# Nanobody variants against a Lacticaseibacillus methyltransferase

The target is methylated-DNA--[protein]-cysteine S-methyltransferase from Lacticaseibacillus, possibly a single domain of it.

Target sequence: MSYQYEFVDTNMGRFLLMSRADRLVYVGGPQSQLEDAREMLHLTDDAQFEANALAPGLVASFRTLLTGETTPMDPCLYAVHGTDFQQTVYEQLRAVPFGETRTYSQLAEAIGRPNSVRAVAHAVAQNPLLIVQPCHRIVPKAGGIGQYSGGRDLKRKLLDFEAGKCVDLPM

Starting nanobody, numbered sequentially along the chain: QVQLVESGGGLVQAEGSLRLSCLVSGDIFSTNNMGWYRQAPGKQREFVARIRPDGSTRYADSVRGRFTISKDNSKKTLYLQMGSLQPEDTAVYYCRLFTSFGYWGQGTQVTVSS

Predicted starting complex, target first:
């Protein structure tokens, strides 16, 4: 199975974008590598990767998400990998508006599974489409920005950006 | 909050062995794929090995048969047992957590002398 990929430099860092059949299937944050996409998408060892072959519209649409545009990416431009449960979580994740946040408990309640908060948190952590599916908008009830470390700067920057705060952008 | 702390690097003679450790803080150790990457001077960071929660493993061709990845869920520690080391294995080794935002440790230096 053949996948196209491109590293895209942005004001939020260098992202790894991957497509199949002209739809985004993976967006990885700064320092992501092809093997991260392989693991997050559960790809087989015989998956083929073609560098610098993304359709130009995919890159442009992705960049628009980082300019303060509040309109979500056109669903025709991406395809979401995941189990039926993950798809249910991701549907509600995509419904969280630009500039707003939800707790993991609120997300669990929204899908009708209020007792499944750990499973929801795991699904959010497995989101294959960073930015496109706005997992940065899901935060713990106690405050802070959640369970991660190396990505903590990016999540903080994204949340500050969406709240209209001054951000120290990499370039 | 998640932190990844690598240890166990050092200087070793060719054909020698080392065991790397990665201590993971936080609740996400047992439920996520984890792995090791390495970066030699002047080269891009490359995949070494990964282990899934079900215990299944995958190795880069260059290390298969010489390296063994494992984990201890009770200690929240990921291991890389490296045997038959060669000068080409000289690199900074990084622990990796495979999540949407991803996590890297600070790295530990392995130097293999001929």
């Amino acid at each position: 199975m053949s996948y196209q990929y491109e590293f895209v430099d942005t004001n939020m860092g260098r992202f790894l974008l991957m497509s199949r059949a002209d739809r985004l299937v993976y967006v990885g944050g700064p320092q992501s590598q092809l093997e991260d996409a392989r693991e997050m998408l559960h790809l087989t060892d015989d998956a083929q990767f073609e560098a610098n072959a993304l359709a130009p519209g995919l890159v442009a649409s992705f960049r628009t998400l980082l300019t303060g545009e509040t309109t979500p990416m056109d669903p025709c431009l991406y395809a979401v990998h995941g189990t039926d449960f993950q798809q249910t979580v991701y549907e509600q994740l995509r419904a969280v508006p630009f500039g707003e946040t939800r707790t993991y408990s609120q997300l669990a309640e929204a899908i009708g599974r209020p007792n499944s908060v750990r499973a929801v948190a795991h699904a959010v952590a497995q989101n294959p489409l960073l930015i496109v599916q706005p997992c940065h908008r899901i935060v713990p009830k106690a405050g802070g920005i959640g369970q991660y470390s190396g990505g903590r700067d990016l999540k903080r920057k994204l949340l500050d950006f969406e709240a209209g705060k001054c951000v120290d952008l990499p370039m | 909050q998640v932190q990844l702390v690598e240890s166990g690097g050092g200087l070793v003679q060719a054909e020698g062995s080392l065991r790397l450790s990665c201590l993971v803080s936080g609740d996400i150790f047992s439920t996520n794929n984890m792995g090791w990457y390495r970066q030699a001077p002047g080269k891009q960071r490359e995949f070494v090995a990964r282990i899934r929660p079900d215990g299944s493993t995958r190795y880069a061709d260059s290390v298969r048969g010489r390296f063994t990845i494992s984990k201890d869920n009770s200690k929240k520690t990921l291991y890389l047992q490296m045997g038959s080391l060669q000068p080409e294995d000289t690199a900074v080794y990084y622990c990796r957590l495979f999540t949407s935002f991803g996590y890297w440790g600070q790295g530990t230096q392995v130097t293999v002398s001929s």

All structures and binding outcomes here come from computation, and none is measured.

1. With F98->I/F101->G in the binder's CDR3, computed binding goes down sharply. I98 still lies against target D36 and E39 but loses the backbone hydrogen bond to Q126. F101 rests among target L130, C135, H136, G151, L154 and K155, whereas glycine only grazes other residues in a shifted pose. Removing the ring probably costs an anchor, though the substitutions are not tested separately.

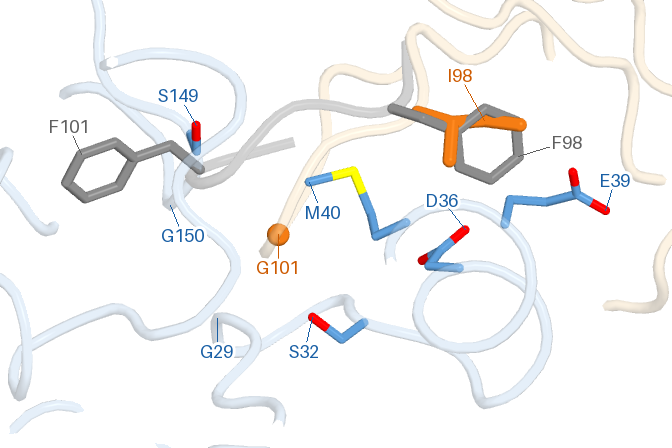
Binder F98->I/F101->G near target D36, E39, S149 and G150, with old side chains gray, new ones orange and target residues blue. Each close-up shows one of several predicted models, with close polar atoms joined by dashes; the text goes by what most predictions agree on, which may be fewer bonds.

2. N33->R/R96->K/T99->D/S100->I scores far below the running best, still the starting design. The variant cannot be placed reliably, so only the old contacts are known. Binder N33 hydrogen-bonds to target E39, R96 forms a salt bridge with D36, and T99 touches A125. S100 hydrogen-bonds to the target backbone at V124, A125 and N127, and isoleucine has no hydroxyl to contribute there.

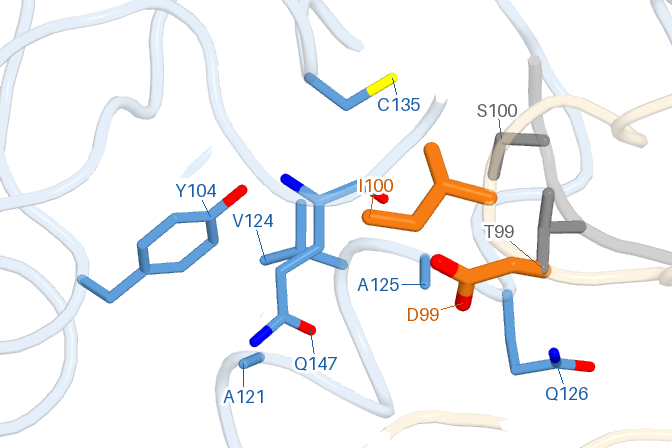
Binder T99->D/S100->I, overlaid on the earlier pose, near target V124, A125 and Q126.

3. Predicted binding is greatly reduced by R52->N/F98->L, and the binding mode becomes uncertain. Asparagine cannot reproduce the salt bridge from binder R52, in CDR2, to target E39. Leucine offers target D36 and E39 less surface than the F98 ring. Either change could be responsible.

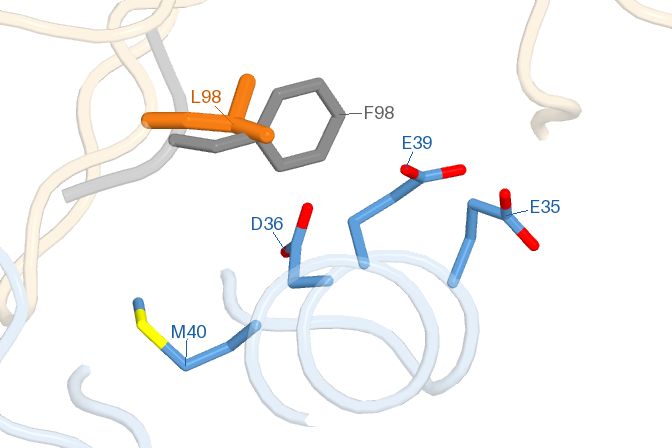
Binder F98->L near target E35, D36, E39 and M40.

4. R50->H/S100->E is expected to hurt badly, and no dependable complex emerges. Binder R50, in CDR2, pairs with target E39, a role that the shorter, mostly neutral histidine probably cannot fill. Glutamate brings bulk and charge to where the small binder serine meets the target backbone.

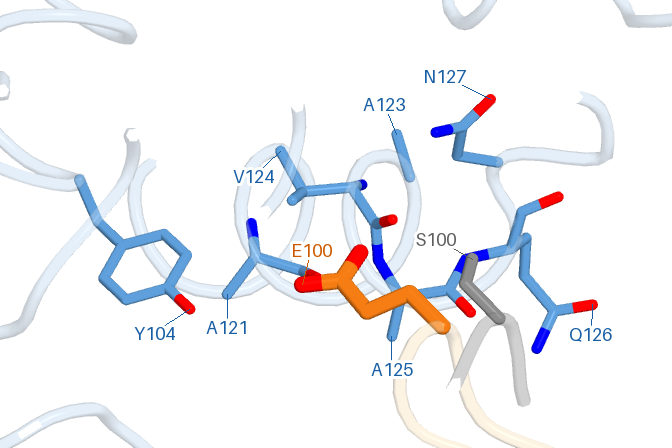
Binder S100->E, overlaid on the earlier pose, near target V124, A125 and N127.

5. N32->H/T99->D scores below the running best. Binder H32, in CDR1, keeps the hydrogen bond to target Q126, and D99 still touches A125, so the contacts do not explain the drop. A carboxylate beside a nonpolar alanine may shed water without gaining a partner.

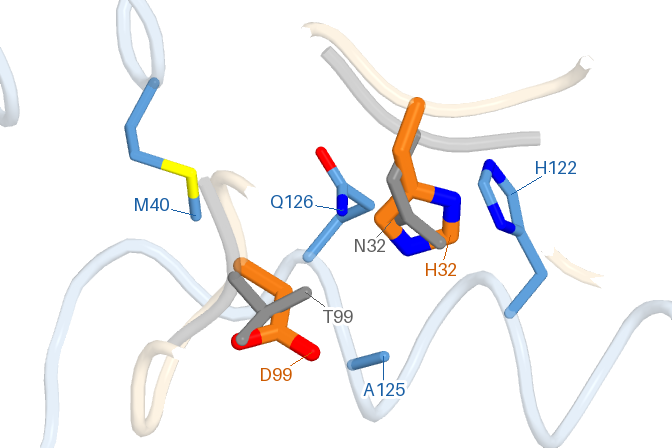
Binder N32->H/T99->D near target H122, A125 and Q126.

6. For F98->W/S100->Y, computed binding goes down steeply and the placement is unreliable. Both substitutions enlarge the binder's CDR3 where it already meets the target, at D36 and E39 for position 98 and at V124, A125 and N127 for position 100. Crowding is a plausible cause.

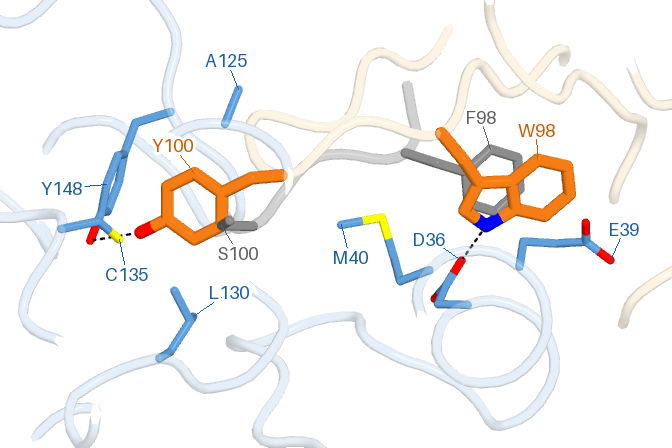
Binder F98->W/S100->Y near target D36, E39, A125 and L130.

7. R96->G/T99->I leaves predicted binding much reduced, with no trustworthy structure. Glycine removes the binder's salt bridge to target D36 and may loosen the base of CDR3. Whether isoleucine suits the spot beside target A125 cannot be judged from this pair.

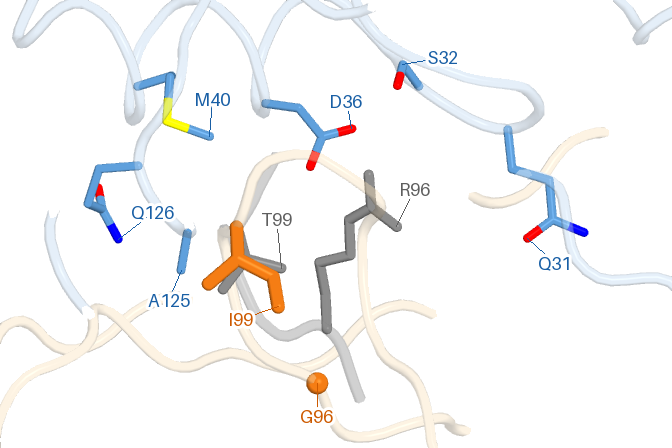
Binder R96->G/T99->I near target D36, A125 and Q126.

8. T31->S/R50->Q scores far below the running best and does not settle into a clear pose. Binder T31 only brushes target H122, so trimming it seems the smaller change. Glutamine cannot supply the charge that binder R50 presents to target E39, which is the likelier cause.

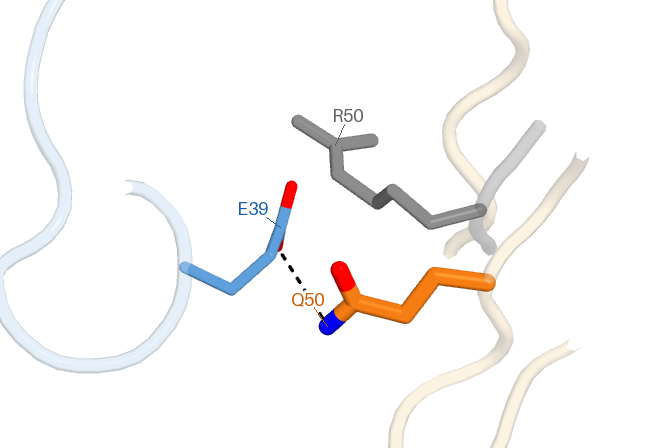
Binder R50->Q beside target E39.

9. T31->I/T99->D is expected to hurt. Binder I31 makes fuller contact with target H122, but neighboring N32 loses its hydrogen bond to target Q126. Binder D99 again sits against target A125. Its presence here and in variant 5 suggests, without proving, that negative charge is unwelcome there.

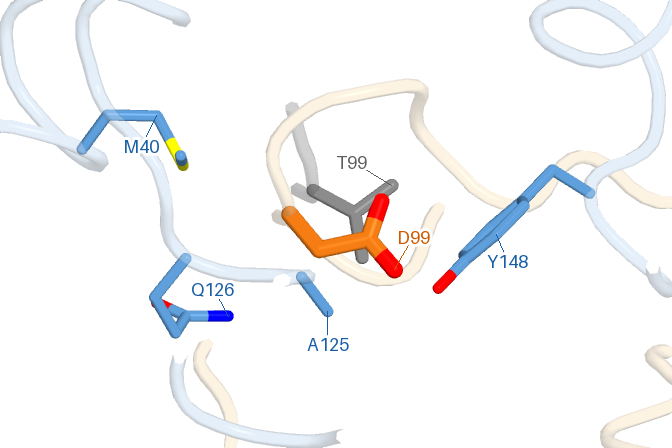
Binder T99->D near target M40, A125, Q126 and Y148.

10. Computed binding goes down with T31->N/T99->S. The contacts give no clear reason, since binder position 31 still skims target H122 and position 99 still touches A125. Serine lacks threonine's methyl group, so a little nonpolar burial may be lost.

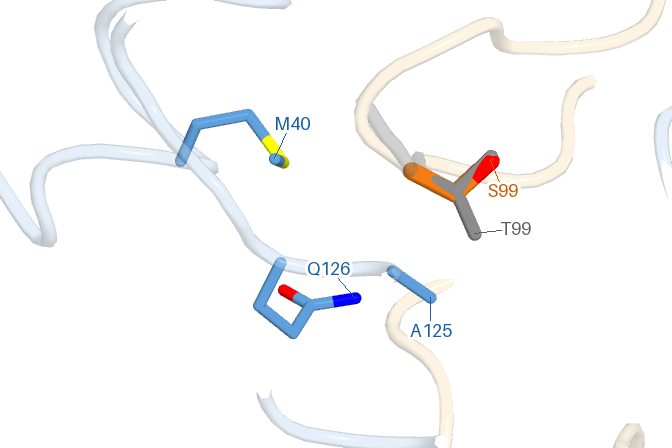
Binder T99->S near target M40, A125 and Q126.

11. With N32->Y/Y103->G, predicted binding is improved, and this variant becomes the running best. Binder Y32 trades a hydrogen bond to target Q126 for a broad contact along the helix bearing H122, A125 and Q126. Position 103, in CDR3, stays marginal, brushing target Y148 instead of S149, while binder L97 now rests against Y148. The added ring and the room left by glycine could both contribute.

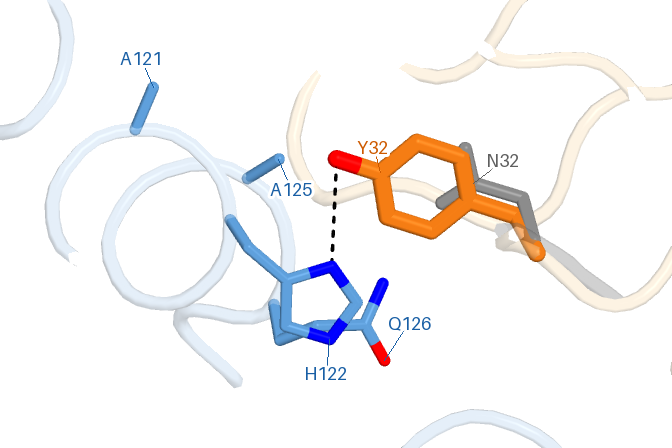
Binder N32->Y near target A121, H122, A125 and Q126.

12. F98->H/S100->H scores far below the new running best, and its position on the target is unresolved. Histidine puts a smaller, more polar ring where binder F98 meets target D36 and E39. It is also the latest larger residue tried at binder position 100, whose approach to the target backbone may leave little room.

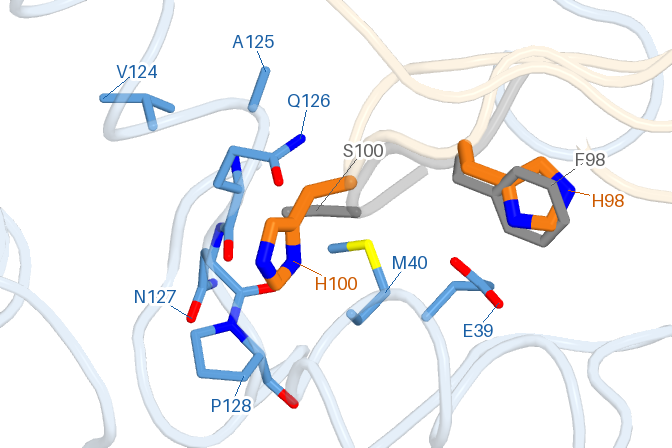
Binder F98->H/S100->H, overlaid on the earlier pose, near target E39, V124, A125 and N127.

13. I28->L/F98->L/F101->W/G103->A is expected to hurt greatly, and yields no credible complex. Binder I28 and G103 only graze target Y148, so the central substitutions are the stronger suspects. Binder position 98 loses its ring again, and tryptophan may overfill the site that F101 occupies around target L130, C135 and H136.

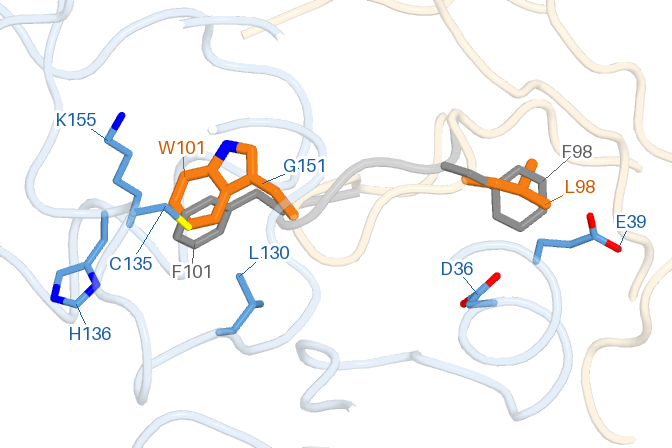
Binder F98->L/F101->W near target D36, E39, L130, C135 and H136.

14. R96->H/T99->V scores above the running best and replaces it. Binder H96 holds target D36 with a hydrogen bond instead of a salt bridge. V99 has threonine's shape with a methyl in place of the hydroxyl, and it touches target Y148 as well as A125. Binder G103 and W104 gain backbone hydrogen bonds to target S149, while S100 loses its bond to V124 and F101 its contact with G151. A better nonpolar fit at 99 is plausible, but valine is not tested alone.

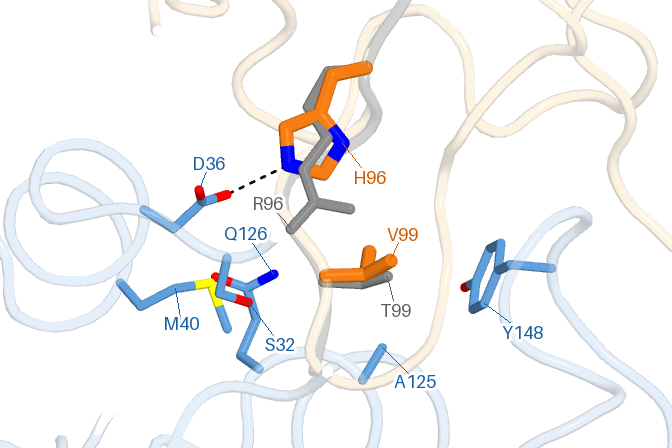
Binder R96->H/T99->V near target D36, A125 and Y148.

15. Predicted binding is reduced by I28->L/R50->G. Binder L28 gains contact with target Y148, but G50 gives up both the packing and the salt bridge with target E39. Binder R58 pairs with E39 instead, and R45 loses a hydrogen bond to target Q31. The new contacts apparently do not make up for the missing arginine.

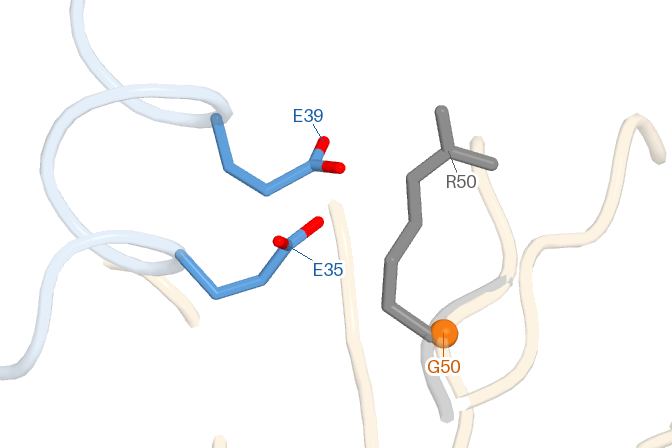
Binder R50->G near target E35 and E39.

16. With F29->D/N33->H/H96->R/F101->I, computed binding goes up, and all four substitutions carry forward. Binder position 29 has no persistent target contact before or after. H33 keeps the hydrogen bond to target E39 and adds contact with H42, and R96 restores the salt bridge to D36. I101 retains target L130, C135 and H136 and reaches G151, but gives up L154, K155 and L158, so a smaller hydrophobe appears sufficient.

Elsewhere, binder R50 gains a salt bridge to target D45, R52 hydrogen-bonds to the L43 backbone, and Q1 meets Q147. Binder Y32 loses contact with target Q126, and S100 loses a hydrogen bond to A125. No single substitution can be credited.

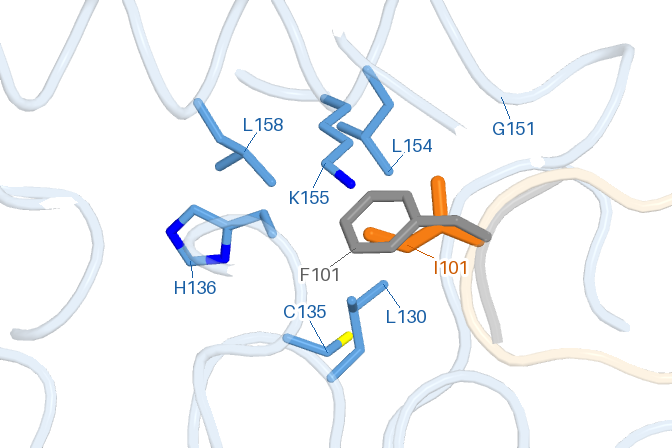
Binder F101->I near target L130, C135, H136 and G151.

17. T31->N/H33->N/F98->W/V99->S scores below the running best. Binder position 31 still only brushes target H122, and N33 hydrogen-bonds to target E39 and H42. Binder W98 is accommodated here, hydrogen-bonding to target D36 and reaching M40, but the backbone bond to Q126 is gone. Binder S99 and V2 both lose contact with target Y148, and V2 loses its backbone pairing with Q147 and S149. Weaker contact with that loop may outweigh the added hydrogen bonds.

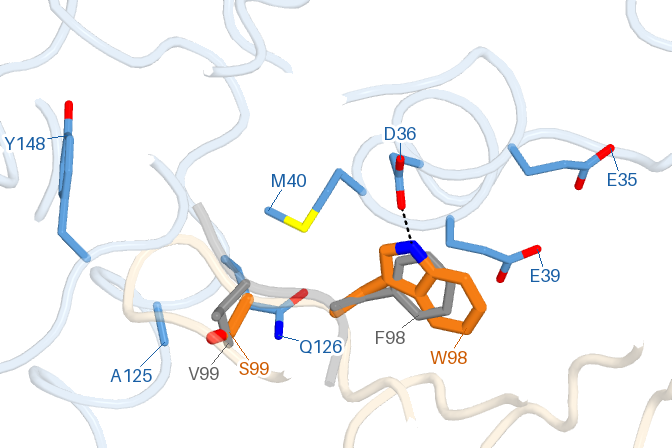
Binder F98->W/V99->S near target D36, M40, A125 and Y148.

Variant 16 is the best overall, with a confidently modelled interface and predicted binding far above the start. It carries F29->D/N32->Y/N33->H/T99->V/F101->I/Y103->G, with position 96 back to arginine.

Final sequence: QVQLVESGGGLVQAEGSLRLSCLVSGDIDSTYHMGWYRQAPGKQREFVARIRPDGSTRYADSVRGRFTISKDNSKKTLYLQMGSLQPEDTAVYYCRLFVSIGGWGQGTQVTVSS

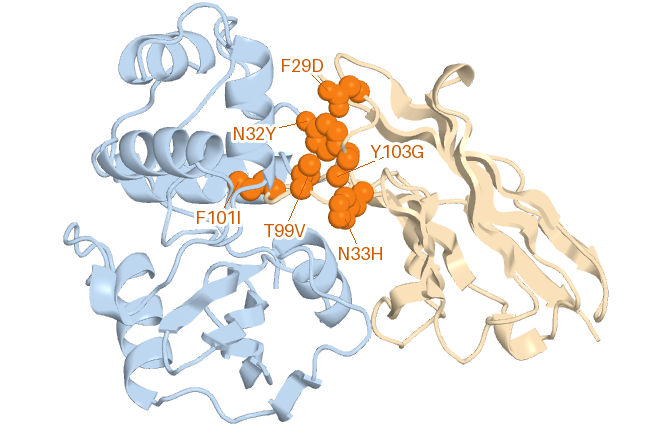
The final complex, with the target pale blue, the binder pale orange and side chains that differ from the start as orange spheres.

The predictions favor a binder that meets the target's acidic patch of E35, D36, E39 and D45 with arginines at 50, 52, 58 and 96, although histidine also serves at 96. Histidine at binder 33 bridges target E39 and H42, and D27 pairs with target R118.

In CDR3, they favor phenylalanine at 98 against target D36 and E39, valine at 99 between A125 and Y148, and serine at 100 against the backbone around N127. Binder 101 suits a hydrophobe such as isoleucine or phenylalanine beside target L130, C135 and H136. Tyrosine at binder 32 covers target H122, and glycine at 103 accompanies backbone pairing with target S149.

The changes to avoid are replacing binder R50 or F98, enlarging S100, putting aspartate or serine at 99, and putting glycine or tryptophan at 101. Each is tested only alongside other substitutions, so these preferences are inferences, best supported where the pattern recurs.